Fitting a minibinder to a Neisseriaceae prolyl isomerase

A lone tryptophan, with tyrosines and phenylalanines for company, marks the site on this target, a peptidyl-prolyl cis-trans isomerase from Neisseriaceae. The binder is a helical protein of 67 residues. Every verdict on binding comes from a predicted interface score, and the structures too are computed, not measured.

Target sequence: MSSRKLSLLITTLAASLALAACNNSNNGFSNGETGSSPTAEAPAAPTAQATGDAAAAGQAFLAANKNKDGVQTTASGLQYKIKQPGSGKSPTATDIVSVEYEGRLLDGTVFDSTAKHGGQPVSFPLNQVIAGWTEGLQLMKEGGEYTFFIPANLAYGEREIPGAIPANSTLVFDVKLVKVGE

Starting binder: SPEELAAEIRAEFRELLREMRERGYSILISPYRGIQFIEEVAENFEVSEELLEELERMLDEYLASLN

Here is the predicted structure of the unmutated complex.
Amino acid sequence: MSSRKLSLLITTLAASLALAACNNSNNGFSNGETGSSPTAEAPAAPTAQATGDAAAAGQAFLAANKNKDGVQTTASGLQYKIKQPGSGKSPTATDIVSVEYEGRLLDGTVFDSTAKHGGQPVSFPLNQVIAGWTEGLQLMKEGGEYTFFIPANLAYGEREIPGAIPANSTLVFDVKLVKVGE
Amino acid sequence: SPEELAAEIRAEFRELLREMRERGYSILISPYRGIQFIEEVAENFEVSEELLEELERMLDEYLASLN
Repeated sequence: MSSRKLSLLITTLAASLALAACNNSNNGFSNGETGSSPTAEAPAAPTAQATGDAAAAGQAFLAANKNKDGVQTTASGLQYKIKQPGSGKSPTATDIVSVEYEGRLLDGTVFDSTAKHGGQPVSFPLNQVIAGWTEGLQLMKEGGEYTFFIPANLAYGEREIPGAIPANSTLVFDVKLVKVGE
Repeated sequence: SPEELAAEIRAEFRELLREMRERGYSILISPYRGIQFIEEVAENFEVSEELLEELERMLDEYLASLN
């Protein structure tokens, strides 16, 4: 509680809103690897759990996917597969990165991609995106291509992104790290 | 005062949205920042439900403009 209150207060006094976002990193659904936990993964309202077809699909997908060849799982529950390892430097959380990407739902629906933005790489500060990206791209090297399988809690959680991403969605991204830095 | 706090929060949120638009952030990359702001306001300040609903509407309008 206190860190969020202080971060927002500091933000209103200074133009440090980007830094306030970096203070919130704890959204773990990665308790227990088997997913047969007998207890409360009920951080949301009860009806959200009962109506969360996307949540159930995501949990089932990630449980199966972690055992596939080439798929690695971090302590946060982020899963990834290396398509190209890259050879340049790795970004830090405060670096600006340029990427080519395609993001899709588990059913294959593409909700966003660099093709939608003219086909050119896009650049952004790595600490101003979903936690799964902030963590995942730091594993990459310049020139690398990874596929990320991002649990909802490392993406948008229970929040729906209207017209794009249902609540409780596990997301799949193909990412090419084109450049670290400006 | 509560009215002054609410006005400051609105102004900061408008600035956040303006900055995200200037940077050209996509529907995927930028919406998390808006959601995070609203959550932080709700958790750390005593504000009206009306203000929180207003921030949500502002965010929804912004996200719709990106599609």

The starting design cannot be placed on the target with confidence. Each trial makes one swap in the best design so far and is judged against it.

Trial 1. Q36R replaces a neutral amide in the binder's second helix with a longer, positively charged side chain. Q36 has no dependable contacts to give up. The swap is expected neither to help nor to hurt. The binder's placement remains uncertain, so nothing can be said about what the arginine meets, and Q36 stays.

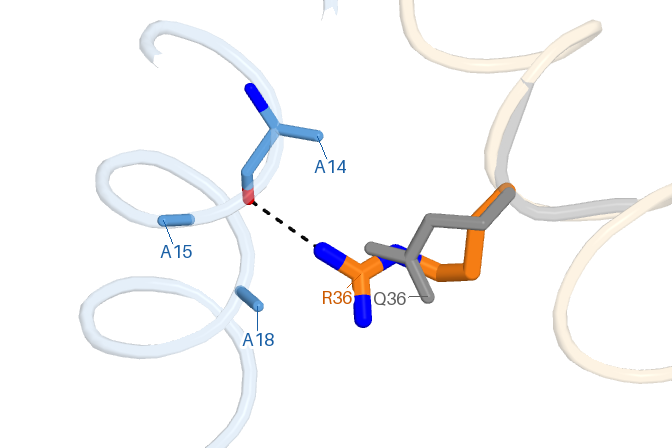
Q36R near target A14, A15 and A18, with the old binder laid onto the new pose, the old side chain gray, the new one orange and target residues blue. The close-ups each come from a single predicted structure, whose polar contacts are dashed; the text counts only contacts that most of the models share.

Trial 2. E40D shortens an acidic side chain one turn further along the same helix, where no partner can yet be assigned. By the score, the two designs are about level. The variant also lacks a reliable pose, so the tie says little about which length suits a docked binder. E40 is retained.

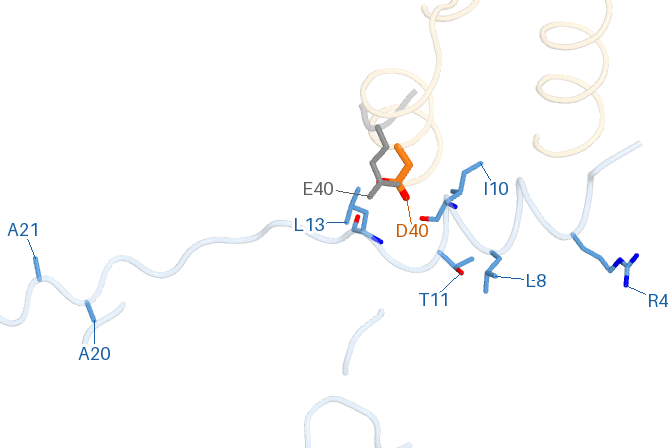
E40D among target residues including I10, T11 and L13.

Trial 3. S26G removes the side chain from the binder loop leading into the second helix. The serine has no established contacts. This variant is predicted to bind more tightly and becomes the best design so far. A credible pose now emerges, with G26 just brushing target Y101, D112 and H117. Such light contact is unlikely to contribute much itself. More probably, glycine's small size or backbone freedom lets the neighboring residues settle into the site.

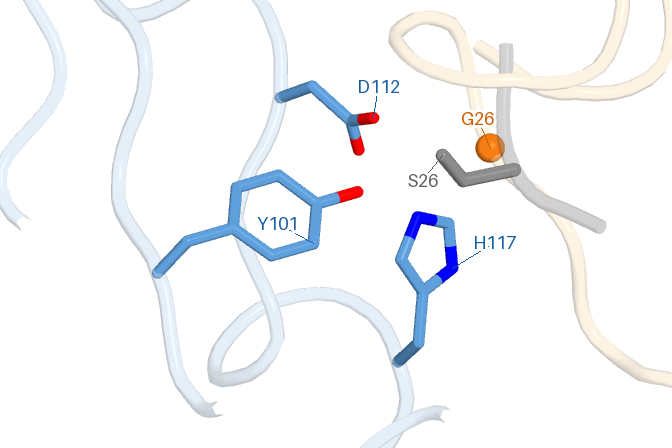
S26G with target Y101, D112 and H117.

Trial 4. L28N puts a polar amide near the start of the second helix. Binder L28 lies against target Y101, I130, W133 and F173, and makes backbone hydrogen bonds to D112 and Y156. The swap is expected to hurt, and leucine stays. N28 still meets the three aromatic rings and adds a hydrogen bond to Y101, but loses I130 and the bond to D112. Elsewhere, binder Y32 loses its backbone bond to Y156, I35 leaves that same tyrosine, and E12 no longer rests on target S7. One new hydrogen bond apparently cannot repay the cost of burying an amide in a greasy pocket.

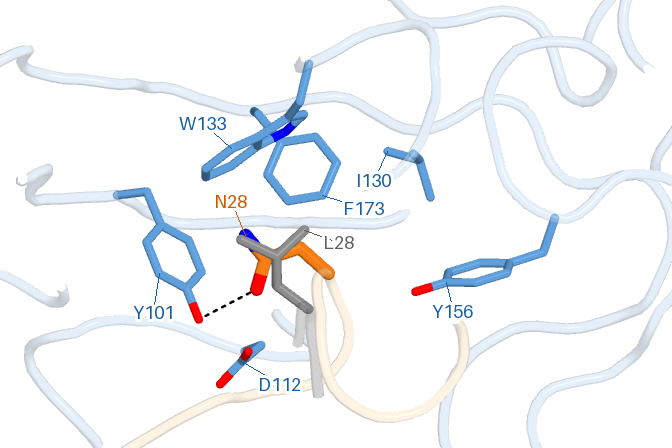
L28N with target Y101, D112, I130, W133, Y156 and F173.

Trial 5. Q36R is tried again, now in a docked binder whose Q36 only grazes target A14. Predicted binding is essentially unchanged. The arginine grazes target L17 instead, which suggests a position on the fringe of the interface. The swap is not carried forward.

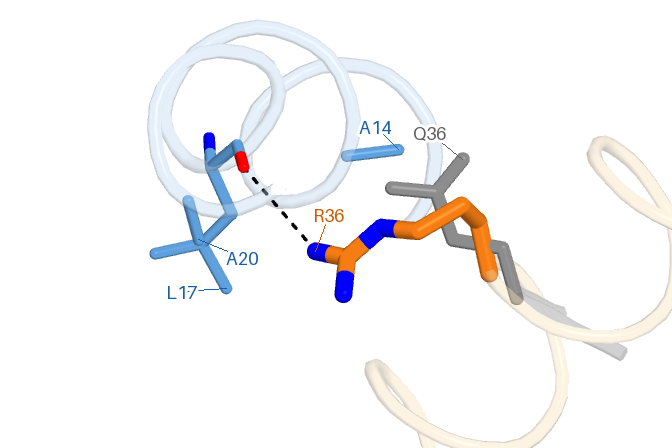
Q36R with target A14, L17 and A20.

Trial 6. E12M exchanges an acid in the binder's first helix for a flexible nonpolar chain. E12 rests against target S7 and hydrogen-bonds to it. The variant is neither superior nor inferior by the score, so E12 remains. The pose shifts, M12 settles against target L6 and L9, and binder N44 loses contact with target L13. The new hydrophobic packing may roughly offset what is lost.

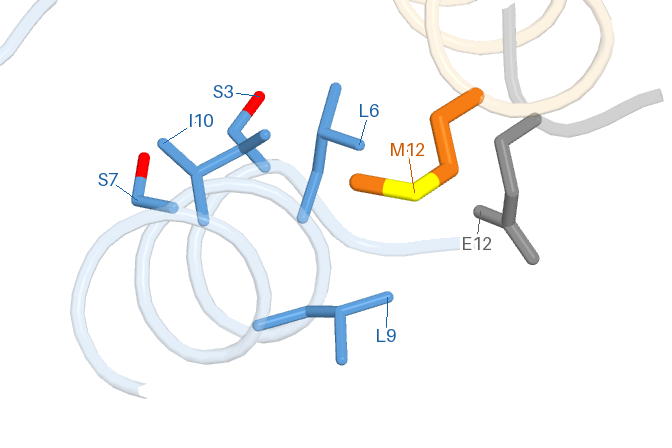
E12M with target L6, S7 and L9.

Trial 7. E40V introduces a short, branched, nonpolar residue into the second helix. Here E40 lies across target L13 and A14 and hydrogen-bonds to the backbone of A14. The variant is predicted to bind far more weakly and is discarded. It can no longer be placed with confidence. Valine cannot make the side-chain hydrogen bond and is a poor helix former, and either could matter. The earlier tie with aspartate, between two undocked designs, does not separate these explanations.

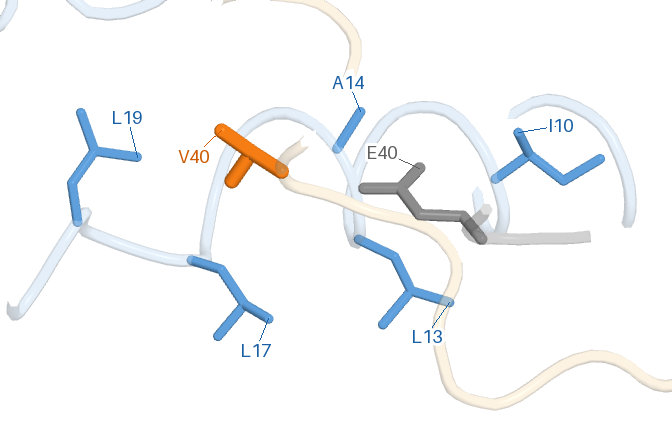
E40V laid onto the earlier design's pose, with target I10, L13, A14 and L17.

Trial 8. R33D shortens a side chain in the second helix and reverses its charge. Binder R33 both leans on target Q128 and hydrogen-bonds to it. The aspartate version is inferior by the score, and R33 is kept. No trustworthy pose survives. Arginine's reach and hydrogen-bond donors probably suit the glutamine, although length and charge change together and cannot be judged separately.

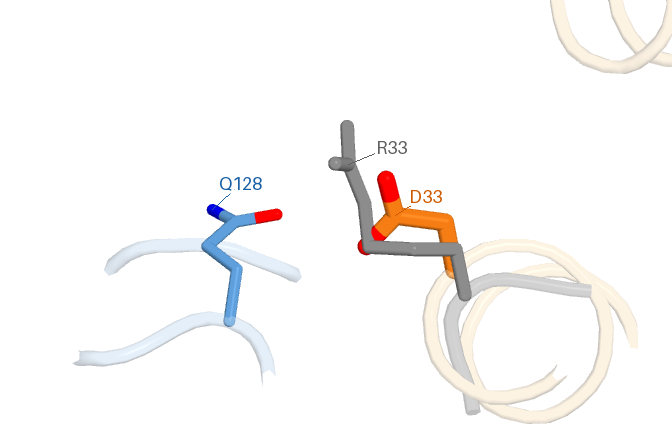
R33D laid onto the earlier design's pose, with target Q128.

Trial 9. G26N restores a side chain to the binder loop where glycine skims target Y101, D112 and H117. Weaker binding is predicted, so glycine stays. The pose becomes uncertain, as it is with serine. Since both small polar residues fare worse than glycine, the likely requirement is clearance or flexibility at this turn.

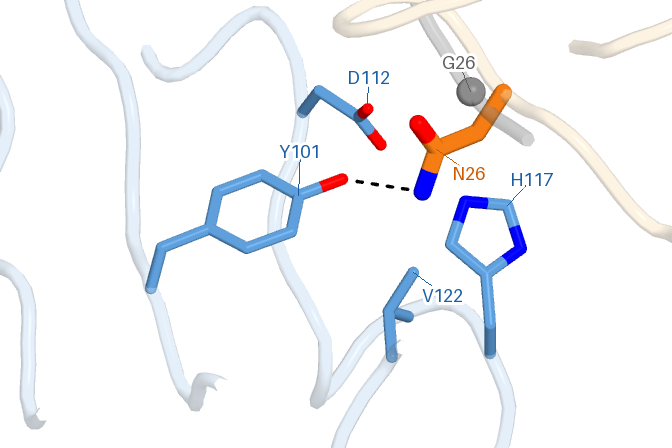
G26N with target Y101, D112, H117 and V122.

Trial 10. I35V trims one carbon from a second-helix residue that presses against target Y156 and R159. This is expected to hurt, and the swap is dropped. V35 still meets R159 but falls short of Y156, and binder Y32 loses its backbone hydrogen bond to that tyrosine. Isoleucine's extra reach seems to help seat the helix against the ring.

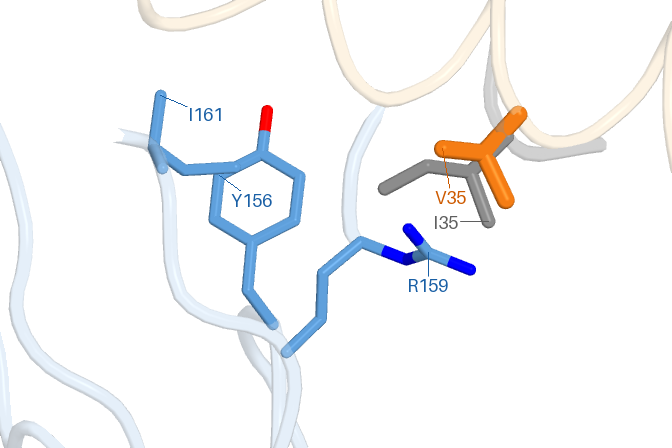
I35V with target Y156, R159 and I161.

Trial 11. N67Q lengthens the binder's C-terminal residue by one methylene. N67 has only a glancing contact with target G163. The glutamine version is superior by the score and takes over as the best design so far. In a shifted pose, Q67 lightly touches target F111, K116, G163 and A164, while binder N44 leaves target L13. These faint contacts do not really explain the gain, which may owe more to the repositioning.

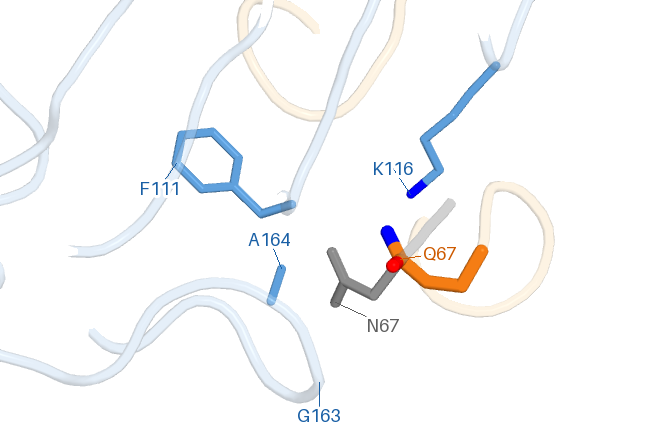
N67Q with target F111, K116, G163 and A164.

Trial 12. Y32M replaces an aromatic ring in the second helix with a slimmer, flexible chain. Binder Y32 covers target Q128, V129, I130 and Y156, and makes a backbone hydrogen bond to Y156. The swap is expected to hurt badly, so tyrosine remains. M32 keeps the first three partners but loses both links to Y156. As the pose shifts, binder L28 also parts from target I130, and binder I35 from Y156. The broad, rigid ring plausibly braces the helix so that its neighbors can pack.

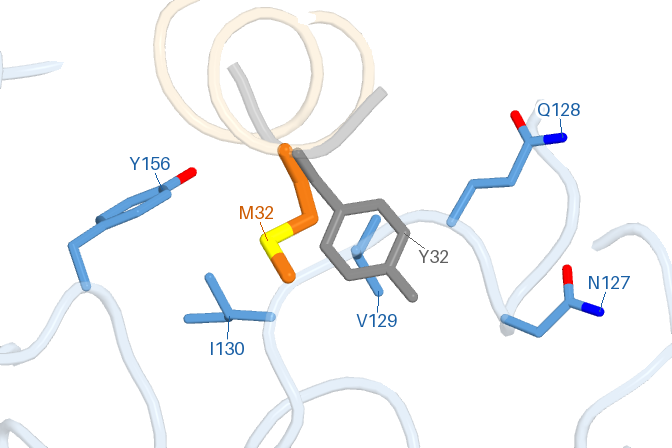
Y32M with target Q128, V129, I130 and Y156.

Trial 13. D60Y places a large aromatic residue in the binder's third helix, where D60 rests on target P162. The score barely distinguishes the two. Y60 lies on the same proline, and a shift in pose gives binder E39 a salt bridge with target R159. Tyrosine often stacks well on proline, but neither that contact nor the new ion pair brings a net gain here. D60 is retained.

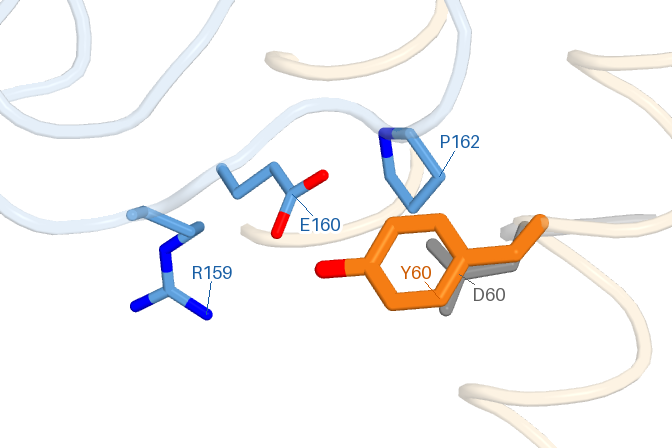
D60Y with target R159, E160 and P162.

Trial 14. P31A removes a proline ring from the early part of the second helix, where it sits against target Y156 and I161. The variant is predicted to bind much more tightly and is adopted as the best design so far. A31 keeps both partners while the pose adjusts. Binder I29 gains packing on target V122, and binder I27 gives up F111, I165 and a backbone hydrogen bond to Y156. The contacts alone do not account for so large a gain. Alanine is smaller and restores the backbone NH that proline lacks, so it may let the helix form and seat with less strain.

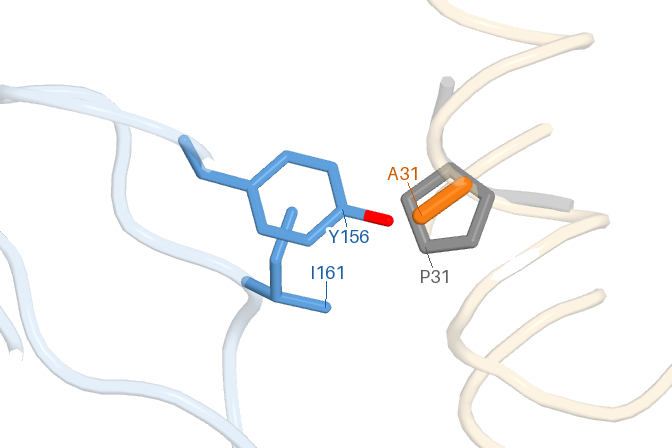
P31A with target Y156 and I161.

Trial 15. Q36R returns in this new setting, where Q36 makes only marginal contact with target S3 and Q128. Once again, no real change in binding is predicted. The pose moves and R36 lies against target L17, presumably through the nonpolar stem of its side chain. The closer contact earns no advantage, and Q36 stays.

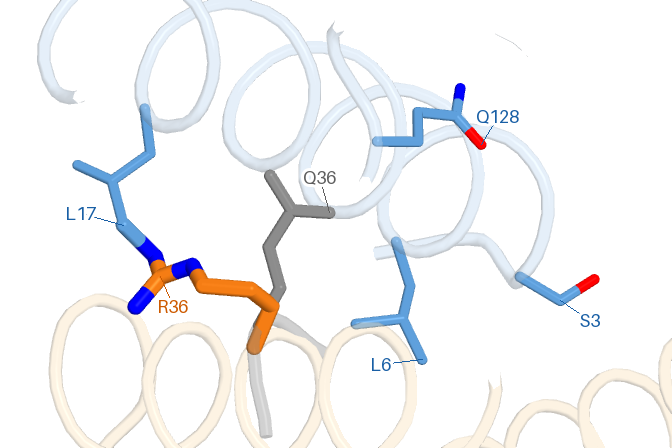
Q36R with target S3, L6, L17 and Q128.

Trial 16. E56V removes a negative charge from the third helix, where binder E56 forms a salt bridge with target R159. The variant comes out about even by the score and is not taken up. In the shifted pose, V56 scarcely reaches R159. The salt bridge appears dispensable, perhaps because water competes well for charges at the edge of an interface.

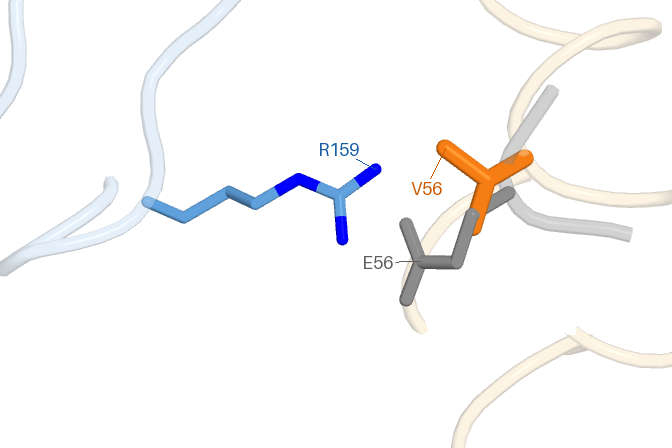
E56V with target R159.

The best design overall is the one from trial 14, carrying S26G, N67Q and P31A. It is far superior to the start by the score, and its interface is predicted with confidence.

Final binder: SPEELAAEIRAEFRELLREMRERGYGILISAYRGIQFIEEVAENFEVSEELLEELERMLDEYLASLQ

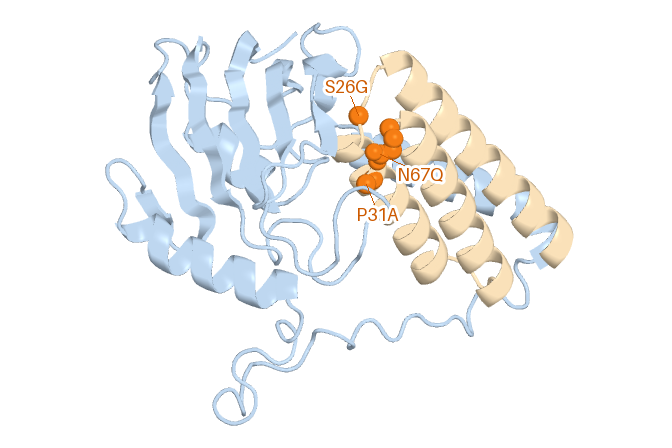
The whole final complex, with the target pale blue, the binder pale orange and the side chains that differ from the start shown as orange spheres.

The predictions favor an interface built around the start of the binder's second helix. Position 28 calls for a hydrophobic residue such as leucine in the pocket of target Y101, I130, W133 and F173, with backbone hydrogen bonds to D112 and Y156. Position 32 prefers tyrosine to methionine over target Q128, V129 and I130. Position 35 needs isoleucine's reach to target Y156, and position 33 favors a long hydrogen-bond donor for Q128. Small residues do best beside these anchors: glycine at 26, and alanine at 31 against target Y156 and I161.

Further out, glutamate is favored over valine at 40, although in the final model it simply packs on target I10. Glutamine is preferred to asparagine at 67, for unclear reasons. Binder Y25 and I29 cover target V122 and F124, while binder L5, F37 and F45 meet the target's hydrophobic N-terminal helix, but these positions are untested. The swaps tried at 12, 36, 56 and 60 make little difference.

The predictions argue against serine or asparagine at 26, a polar amide in the pocket at 28, proline at 31, methionine at 32, aspartate at 33, and valine at 35 or 40.